Mutating a minibinder against a DUF4926 domain-containing protein

The target is a DUF4926 domain-containing protein from Cyanobacteriota, with this sequence: MTKHLKLLDSVAILKPVLNTRLTLVEPEYESVSSLPVGLVGTIVEVYDTGKECQYLVEFADSQGIEYAMAILKADEILVLQYELAVA

The starting minibinder has 73 residues: QSFEERLREAADRSPKVRLLVLYKRLVETLERFLRENPEDVRQWDPEKRRKAERIYRRARRRYEELYRIAAAQ

In silico complex, binder last:
């Protein structure tokens, strides 16, 4: 299934993302052990290093305030809004 | 030694500087994308446009706040 991942796509994580892979926006978020499967984030950087692309994904709360970022590979995320944009 | 190289070395030692570098790059990436891809931007639906604007404004604000903290040290 080849999906074209690009800047500003909404993506869901397919596996838990451990705290050690997170860049936390505030120090008090240190108690977060992992982000759960299905959590939605936004691609904010694309790192094309030649062999495999990596993506910086930003996670925000229900009010739009970002709290964490993580670098993820294409097989760790699923694009959510491509079908909705067909209209 | 360039300013950007000095920031990278400091980011290795400080979480706040690491965030500063990330937000600086995020702002630059969005500004470059808007400049270089006007057709893609023109096709954005309103929700995507609002999300991009929110991300940009917060990234600039975060960058400016962290820059002041770093400059005070």
């Amino acid at each position: 299934m080849t999906k074209h991942l690009k800047l500003l796509d909404s993506v869901a994580i397919l596996k838990p993302v451990l705290n050690t892979r997170l860049t936390l926006v505030e120090p008090e978020y240190e108690s977060v052990s992992s982000l759960p499967v299905g959590l939605v984030g936004t691609i904010v950087e694309v790192y094309d290093t030649g062999k495999e692309c990596q993506y910086l994904v930003e996670f925000a709360d229900s009010q739009g305030i970002e709290y964490a970022m993580a670098i993820l590979k294409a097989d760790e995320i699923l694009v959510l809004q491509y079908e909705l944009a067909v209209a | 030694q360039s300013f950007e190289e000095r920031l990278r070395e400091a980011a290795d030692r400080s979480p706040k500087v690491r965030l500063l570098v990330l937000y600086k790059r995020l702002v630059e990436t969005l500004e470059r994308f808007l400049r270089e891809n006007p057709e893609d931007v023109r096709q954005w639906d309103p929700e995507k446009r609002r999300k991009a604007e929110r991300i940009y404004r917060r990234a600039r604000r975060r960058y400016e706040e962290l820059y002041r903290i770093a400059a005070a040290q």

Nothing here was measured in an experiment; all structures and binding effects are computational predictions.

The first step mutates the binder's arginine 62 to proline. This arginine, in the fourth helix, forms salt bridges with the target's Glu26 and Glu66. Predicted binding is about the same, so the starting design stays. Proline makes no lasting contact, but other contacts shift, and binder Asp40 pairs with target Lys6. Such shifts may offset the lost bridges.

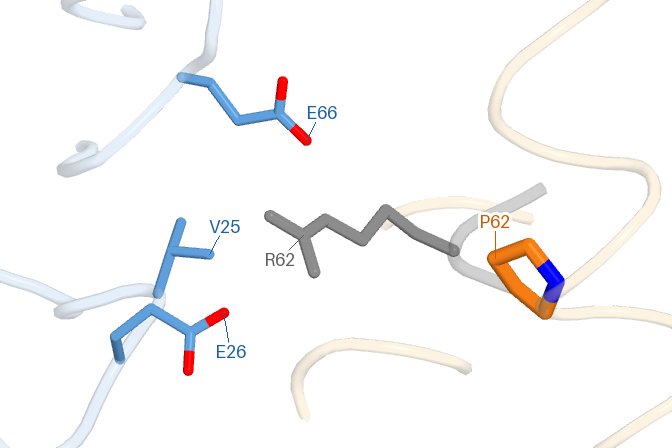
Arginine 62 to proline, with the old side chain in gray, the new one in orange, and target Val25, Glu26 and Glu66 in blue. Here and below, any dashes link polar atoms that lie close in one sampled model; some don't hold up in repeat predictions, and the text doesn't count them.

The next step changes lysine 48, which rests against target Leu8 from the fourth helix, to tryptophan. This is predicted to impair binding greatly. The binder no longer has a reliable position on the target, so its new contacts are unknown. Losing a positive charge near target Asp9 is one possible cause.

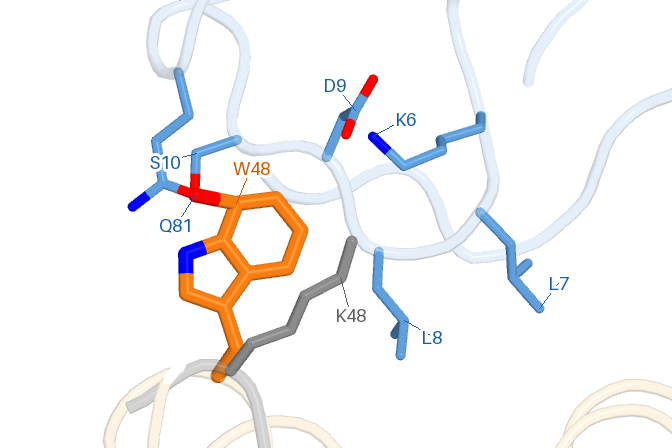
Lysine 48 to tryptophan, near target Lys6, Leu8 and Asp9.

Binder tryptophan 44 also lies against target Leu8, reaching it from a loop, and here it becomes methionine. The mutation is predicted to improve binding and joins the best design so far. Methionine only grazes Leu8, so added contact does not explain the gain. A slimmer, more flexible side chain may be easier to accommodate in this loop.

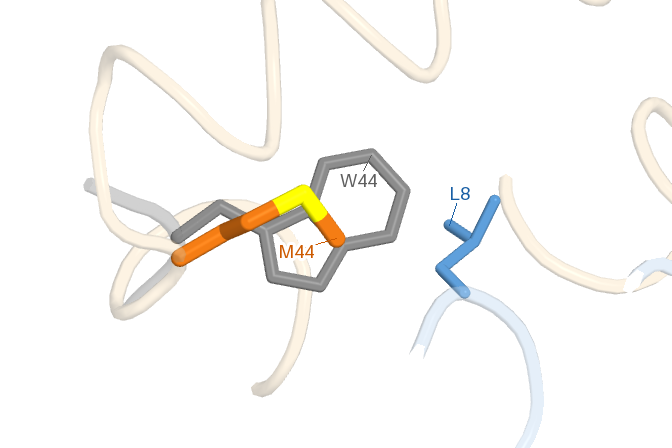
Tryptophan 44 to methionine, beside target Leu8.

With Met44 in place, threonine 29 is mutated to serine. From the binder's second helix, the threonine nestles against target Leu7 and Glu45 and hydrogen bonds to the glutamate. Predicted binding is severely impaired, and no dependable complex emerges. Serine keeps a hydroxyl but lacks the methyl group, which suggests that threonine's branched shape matters.

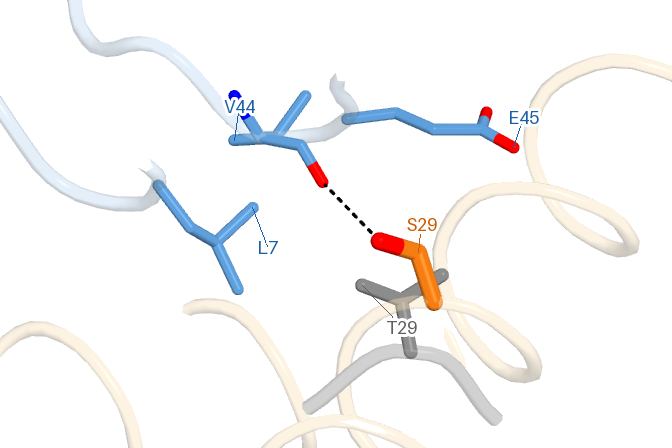
Threonine 29 to serine, with target Leu7, Val44 and Glu45.

The following step pairs leucine 30 to valine with arginine 62 to tyrosine. In the best design so far, Leu30 brushes target Leu7 and Leu8, while Arg62 hydrogen bonds to the backbone of target Val25 and forms a salt bridge with Glu26. Together the mutations are predicted to impair binding sharply. The binder's placement becomes uncertain, and their effects cannot be separated, though the earlier tolerance of proline argues against blaming the loss of arginine alone.

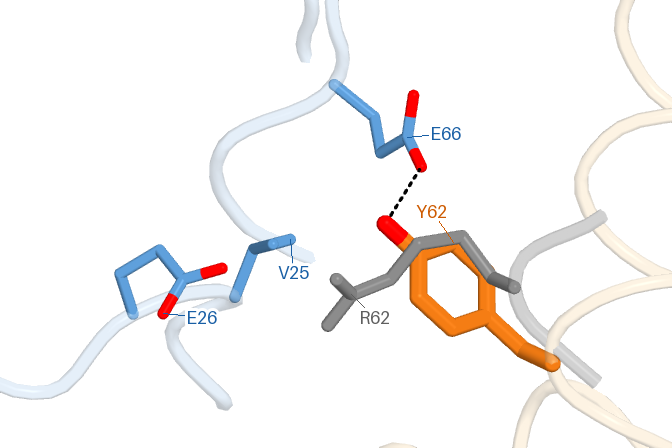
Arginine 62 to tyrosine, with target Val25, Glu26 and Glu66.

Threonine 29 to alanine then comes with lysine 48 to alanine. Binder Thr29 contacts target Leu7 and Glu45. Binder Lys48 lies on target Leu8 and now forms a salt bridge with Asp9, despite the like charge of target Lys6 nearby. The prediction is a large impairment of binding, with no trustworthy bound structure. Alanine offers neither a hydroxyl nor a charge, so either loss could contribute.

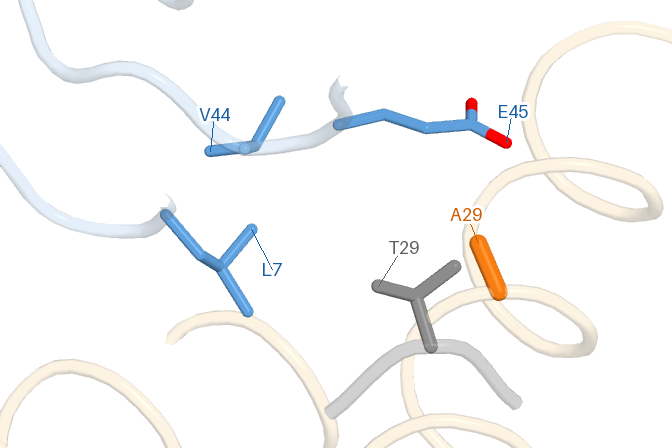
Threonine 29 to alanine, facing target Leu7, Val44 and Glu45.

Next is arginine 25 to tyrosine, at a second-helix position that only skims target Glu45 and Tyr47. It is predicted to impair binding and is set aside. Tyrosine touches the same residues just as lightly, so the contacts leave the result unexplained.

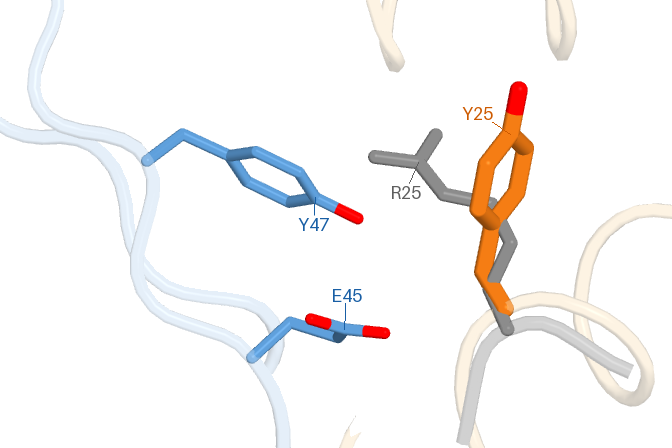
Arginine 25 to tyrosine, near target Glu45 and Tyr47.

In the binder's fourth helix, lysine 51 is changed to serine. The lysine hydrogen bonds to target Ser10 and Thr42 and lies along the latter. Binding is predicted to be heavily impaired, and the binder cannot be placed with confidence. Serine is probably too short to reach these hydroxyl groups on the target's strands.

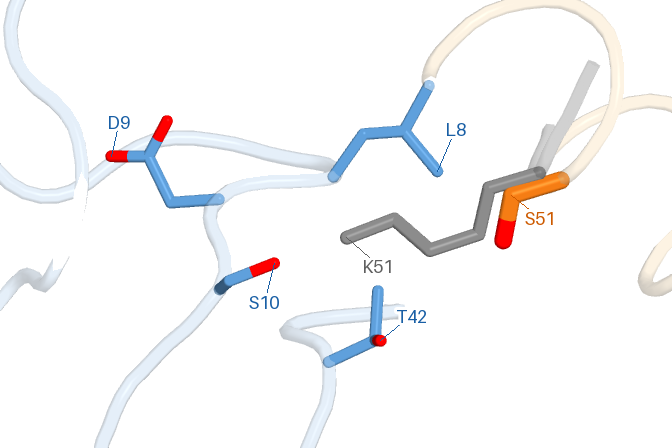
Lysine 51 to serine, with target Leu8, Asp9, Ser10 and Thr42.

Lysine 48 to methionine revisits the binder residue that leans on target Leu8 and pairs with Asp9. This too is predicted to impair binding greatly, leaving the bound arrangement unresolved. Methionine is close to lysine in length and flexibility but is uncharged. Together with the tryptophan result, that points to the amino group as the useful feature.

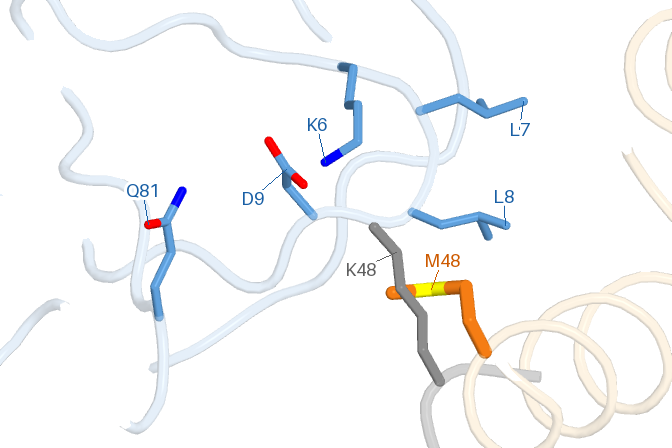
Lysine 48 to methionine, near target Lys6, Leu8 and Asp9.

Threonine 29, still against target Leu7 and hydrogen bonded to Glu45, now becomes asparagine. A large impairment of binding is predicted. Asparagine keeps both the hydrogen bond and the packing with Glu45, but it loses Leu7, and the backbone hydrogen bond between binder Leu26 and Glu45 disappears. A polar partner for the glutamate appears insufficient without threonine's compact fit.

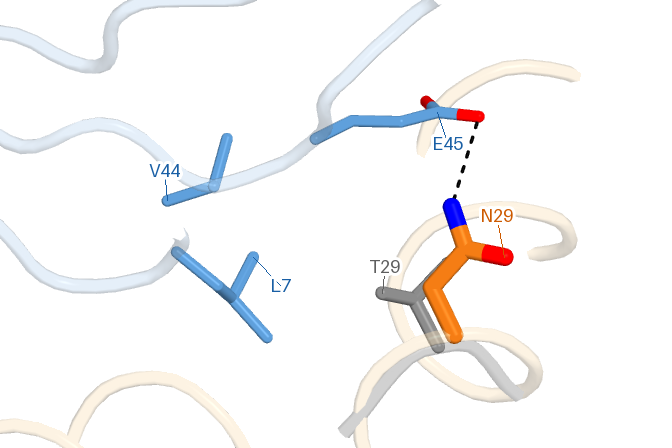
Threonine 29 to asparagine, with target Leu7, Val44 and Glu45.

Earlier in the second helix, leucine 19 is mutated to tyrosine. The leucine sits against Thr23 and Val25 in a target loop. The change is predicted to impair binding severely, and it yields no credible set of contacts. A long aromatic side chain with a polar tip may fit poorly where a smaller hydrophobic one sat.

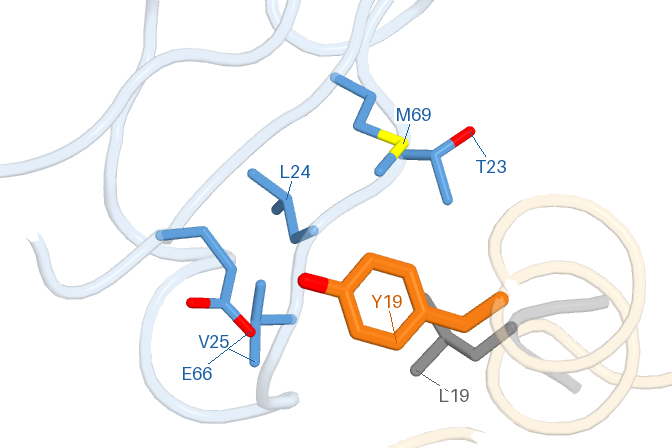
Leucine 19 to tyrosine, beside target Thr23, Leu24 and Val25.

Aspartate 45 to serine alters the binder loop next to Met44, where the aspartate has no persistent contact with the target. Predicted binding improves, and Ser45 is carried forward with Met44. Serine makes no lasting contact either, but binder Leu26 now reaches target Met69. The benefit is probably indirect, perhaps through the loop's shape or the removal of a negative charge from a binder approaching an acidic target.

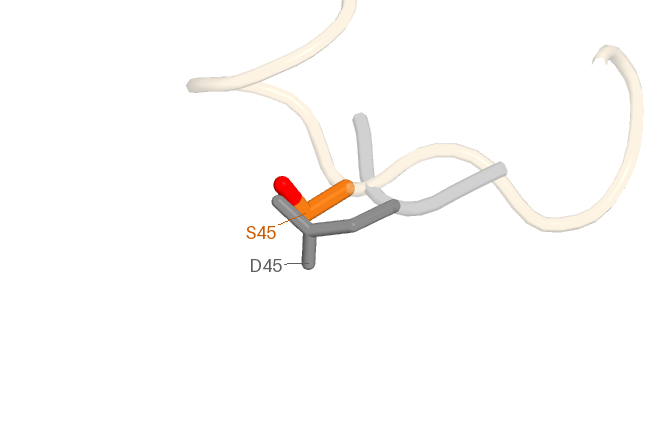
Aspartate 45 to serine, with no target residue close enough to draw.

On this design, threonine 29 and leucine 30 both become alanine. Thr29 holds its usual contacts with target Leu7 and Glu45, and Leu30 lightly touches Leu7 and Leu8. The pair is predicted to impair binding greatly, with no well-defined complex. Trimming both side chains probably leaves the target's leucines poorly covered, although the share due to position 30 is unknown.

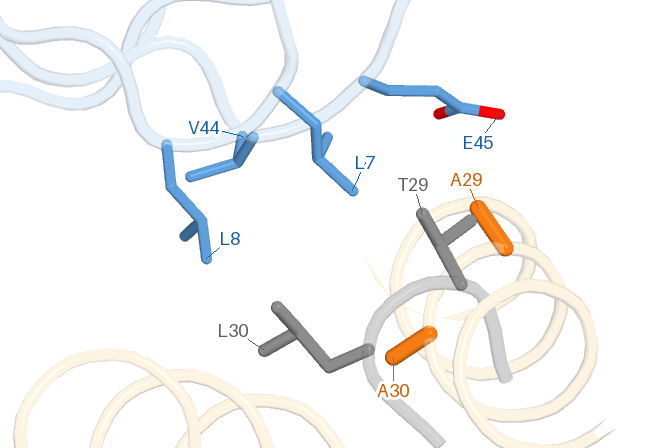
Threonine 29 and leucine 30 to alanine, with target Leu7, Leu8, Val44 and Glu45.

Another step combines leucine 19 to arginine with lysine 51 to arginine. Here Leu19 just skims the target loop from Thr23 to Val25. Lys51 lies along target Thr42 and hydrogen bonds to Ser10 and the backbone of Leu8. Predicted binding is strongly impaired, and where the binder sits is unclear. A charge beside Val25 could be responsible, as could arginine's broader tip at position 51.

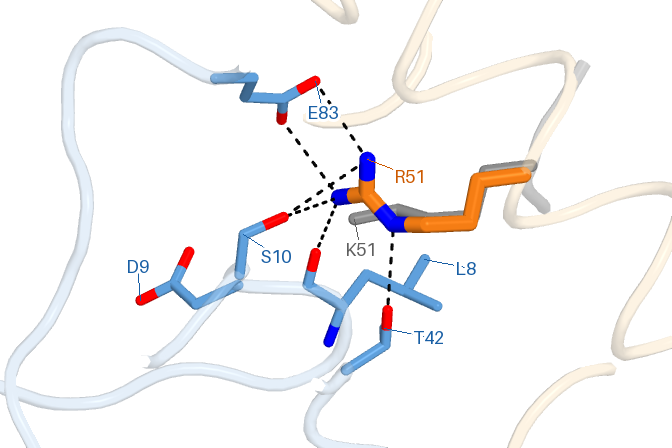
Lysine 51 to arginine, near target Leu8, Ser10 and Thr42.

Arginine 25 to tyrosine returns, now with leucine 26 to isoleucine. Arg25 has only a glancing contact with target Glu45. Leu26 packs against target Val44, Glu45 and Met69 and has a backbone hydrogen bond with Glu45. The combination is predicted to improve binding, so both mutations enter the best design so far.

Tyr25 stays at the fringe of Glu45. Ile26 gives up the Glu45 contacts and sits on target Val44, Leu56 and Met69, while binder Arg18, Leu19 and Leu22 settle against target Thr23. Isoleucine's branching may suit that hydrophobic patch. Tyrosine alone was unfavorable on an earlier design, but isoleucine is untested alone, so the gain belongs to the pair.

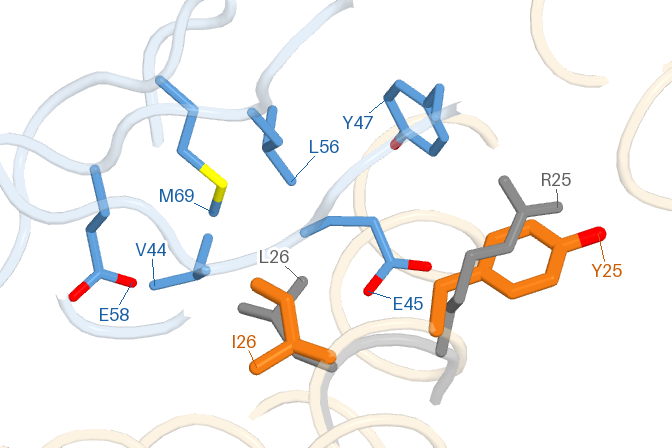
Leucine 26 to isoleucine and arginine 25 to tyrosine, with target Val44, Glu45, Tyr47, Leu56 and Met69.

Arginine 8 to glutamate reverses a charge in the binder's first helix, at a position with no regular target contact. Binding is predicted to be essentially unchanged, and the arginine stays. Glutamate does not engage the target either, which probably explains the indifference.

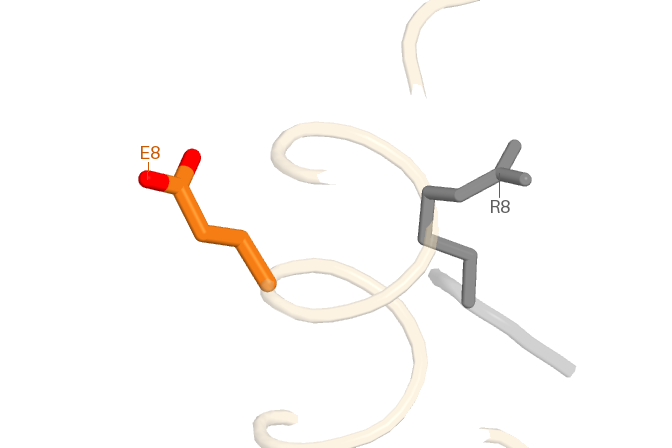
Arginine 8 to glutamate, with the old binder laid onto the new pose and no target residue near enough to show.

Tyrosine 23 to asparagine is then paired with phenylalanine 33 to leucine, both in the second helix. Tyr23 hydrogen bonds to target Glu66 and rests on it and Met69, while Phe33 covers target Leu7. The prediction is greatly impaired binding. Leu33 still meets Leu7, but Asn23 hardly reaches Glu66 or Met69. Binder Arg62 lets go of target Val25 and Glu26, though other contacts appear, including binder Leu19 on Met69. The contacts cast suspicion on position 23 without isolating it.

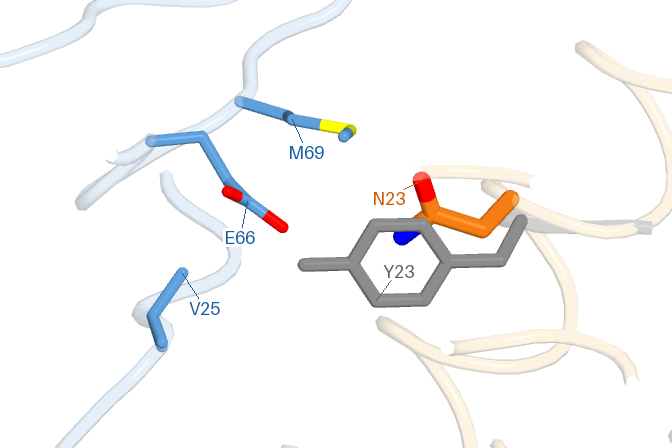
Tyrosine 23 to asparagine, with target Val25, Glu66 and Met69.

Threonine 29 to phenylalanine puts a ring where the threonine meets target Leu7 and hydrogen bonds to Glu45. It is predicted to impair binding sharply. The ring touches Leu7, Glu45 and also Val46, and binder Phe3 reaches target Ile71. However, the hydrogen bond is gone and binder Ile26 leaves target Met69. The extra bulk may shift the helix, which would explain why added packing brings no benefit.

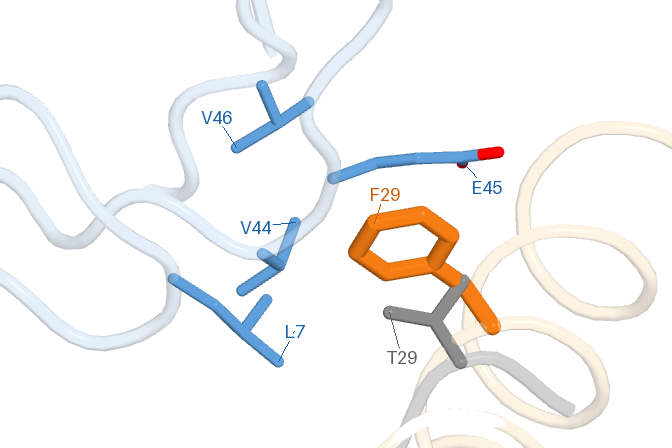
Threonine 29 to phenylalanine, with target Leu7, Val44, Glu45 and Val46.

Tyrosine 23 to alanine replaces the ring that lies on target Glu66 and Met69, along with its hydrogen bond to the glutamate. Predicted binding is severely impaired. Alanine has no stable contact, and binder Arg62 trades target Val25 and Glu26 for a salt bridge with Glu66. That bridge apparently cannot replace tyrosine's combination of reach, packing and hydrogen bonding.

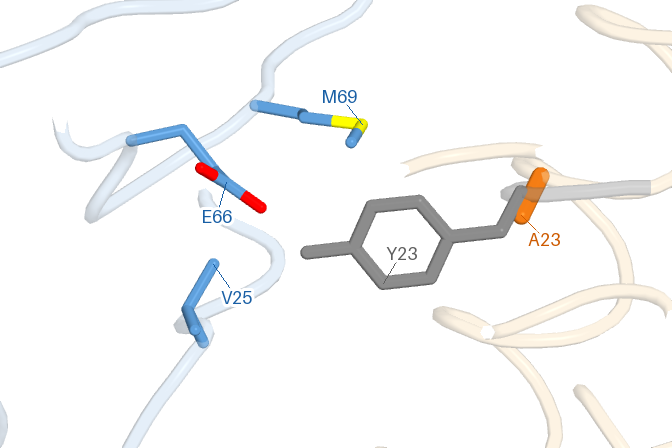
Tyrosine 23 to alanine, near target Val25, Glu66 and Met69.

The best design overall carries arginine 25 to tyrosine, leucine 26 to isoleucine, tryptophan 44 to methionine and aspartate 45 to serine. It has a confidently modelled interface and is predicted to bind far better than the start. Its sequence is: QSFEERLREAADRSPKVRLLVLYKYIVETLERFLRENPEDVRQMSPEKRRKAERIYRRARRRYEELYRIAAAQ

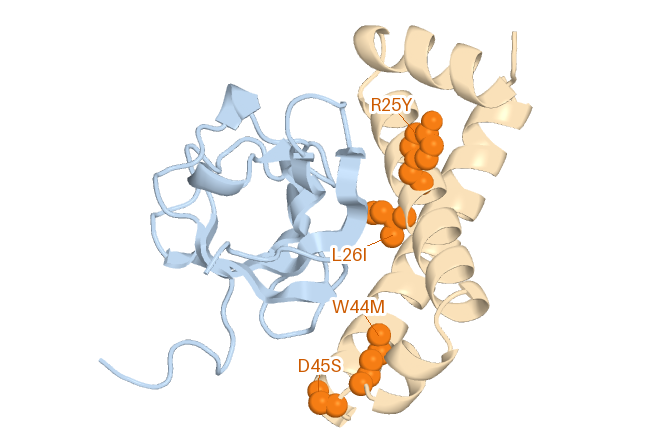
The whole final complex, with the target in pale blue, the binder in pale orange and the mutated side chains as orange spheres.

For this target, the predictions favor a binder whose second helix combines hydrophobic packing with well-placed hydroxyl groups. That means leucine at 19 against target Thr23 and Val25, tyrosine at 23 reaching Glu66 and Met69, and threonine at 29 fitting against Leu7 while hydrogen bonding to Glu45. Isoleucine at 26, accompanied by Tyr25, suits the patch of target Val44, Leu56 and Met69. Binder Leu30 and Phe33 cover the target's Leu7 and Leu8 region, though neither is tested alone.

On the fourth helix, the predictions favor lysine at 48, beside target Leu8 and Asp9, and at 51, reaching Ser10 and Thr42. The binder loop does better with the smaller Met44 and Ser45, and binder positions 8 and 62 each tolerate a drastic substitution. The changes to avoid are shrinking or enlarging Thr29, shortening Tyr23, putting tyrosine at 19, and replacing either lysine with a neutral side chain.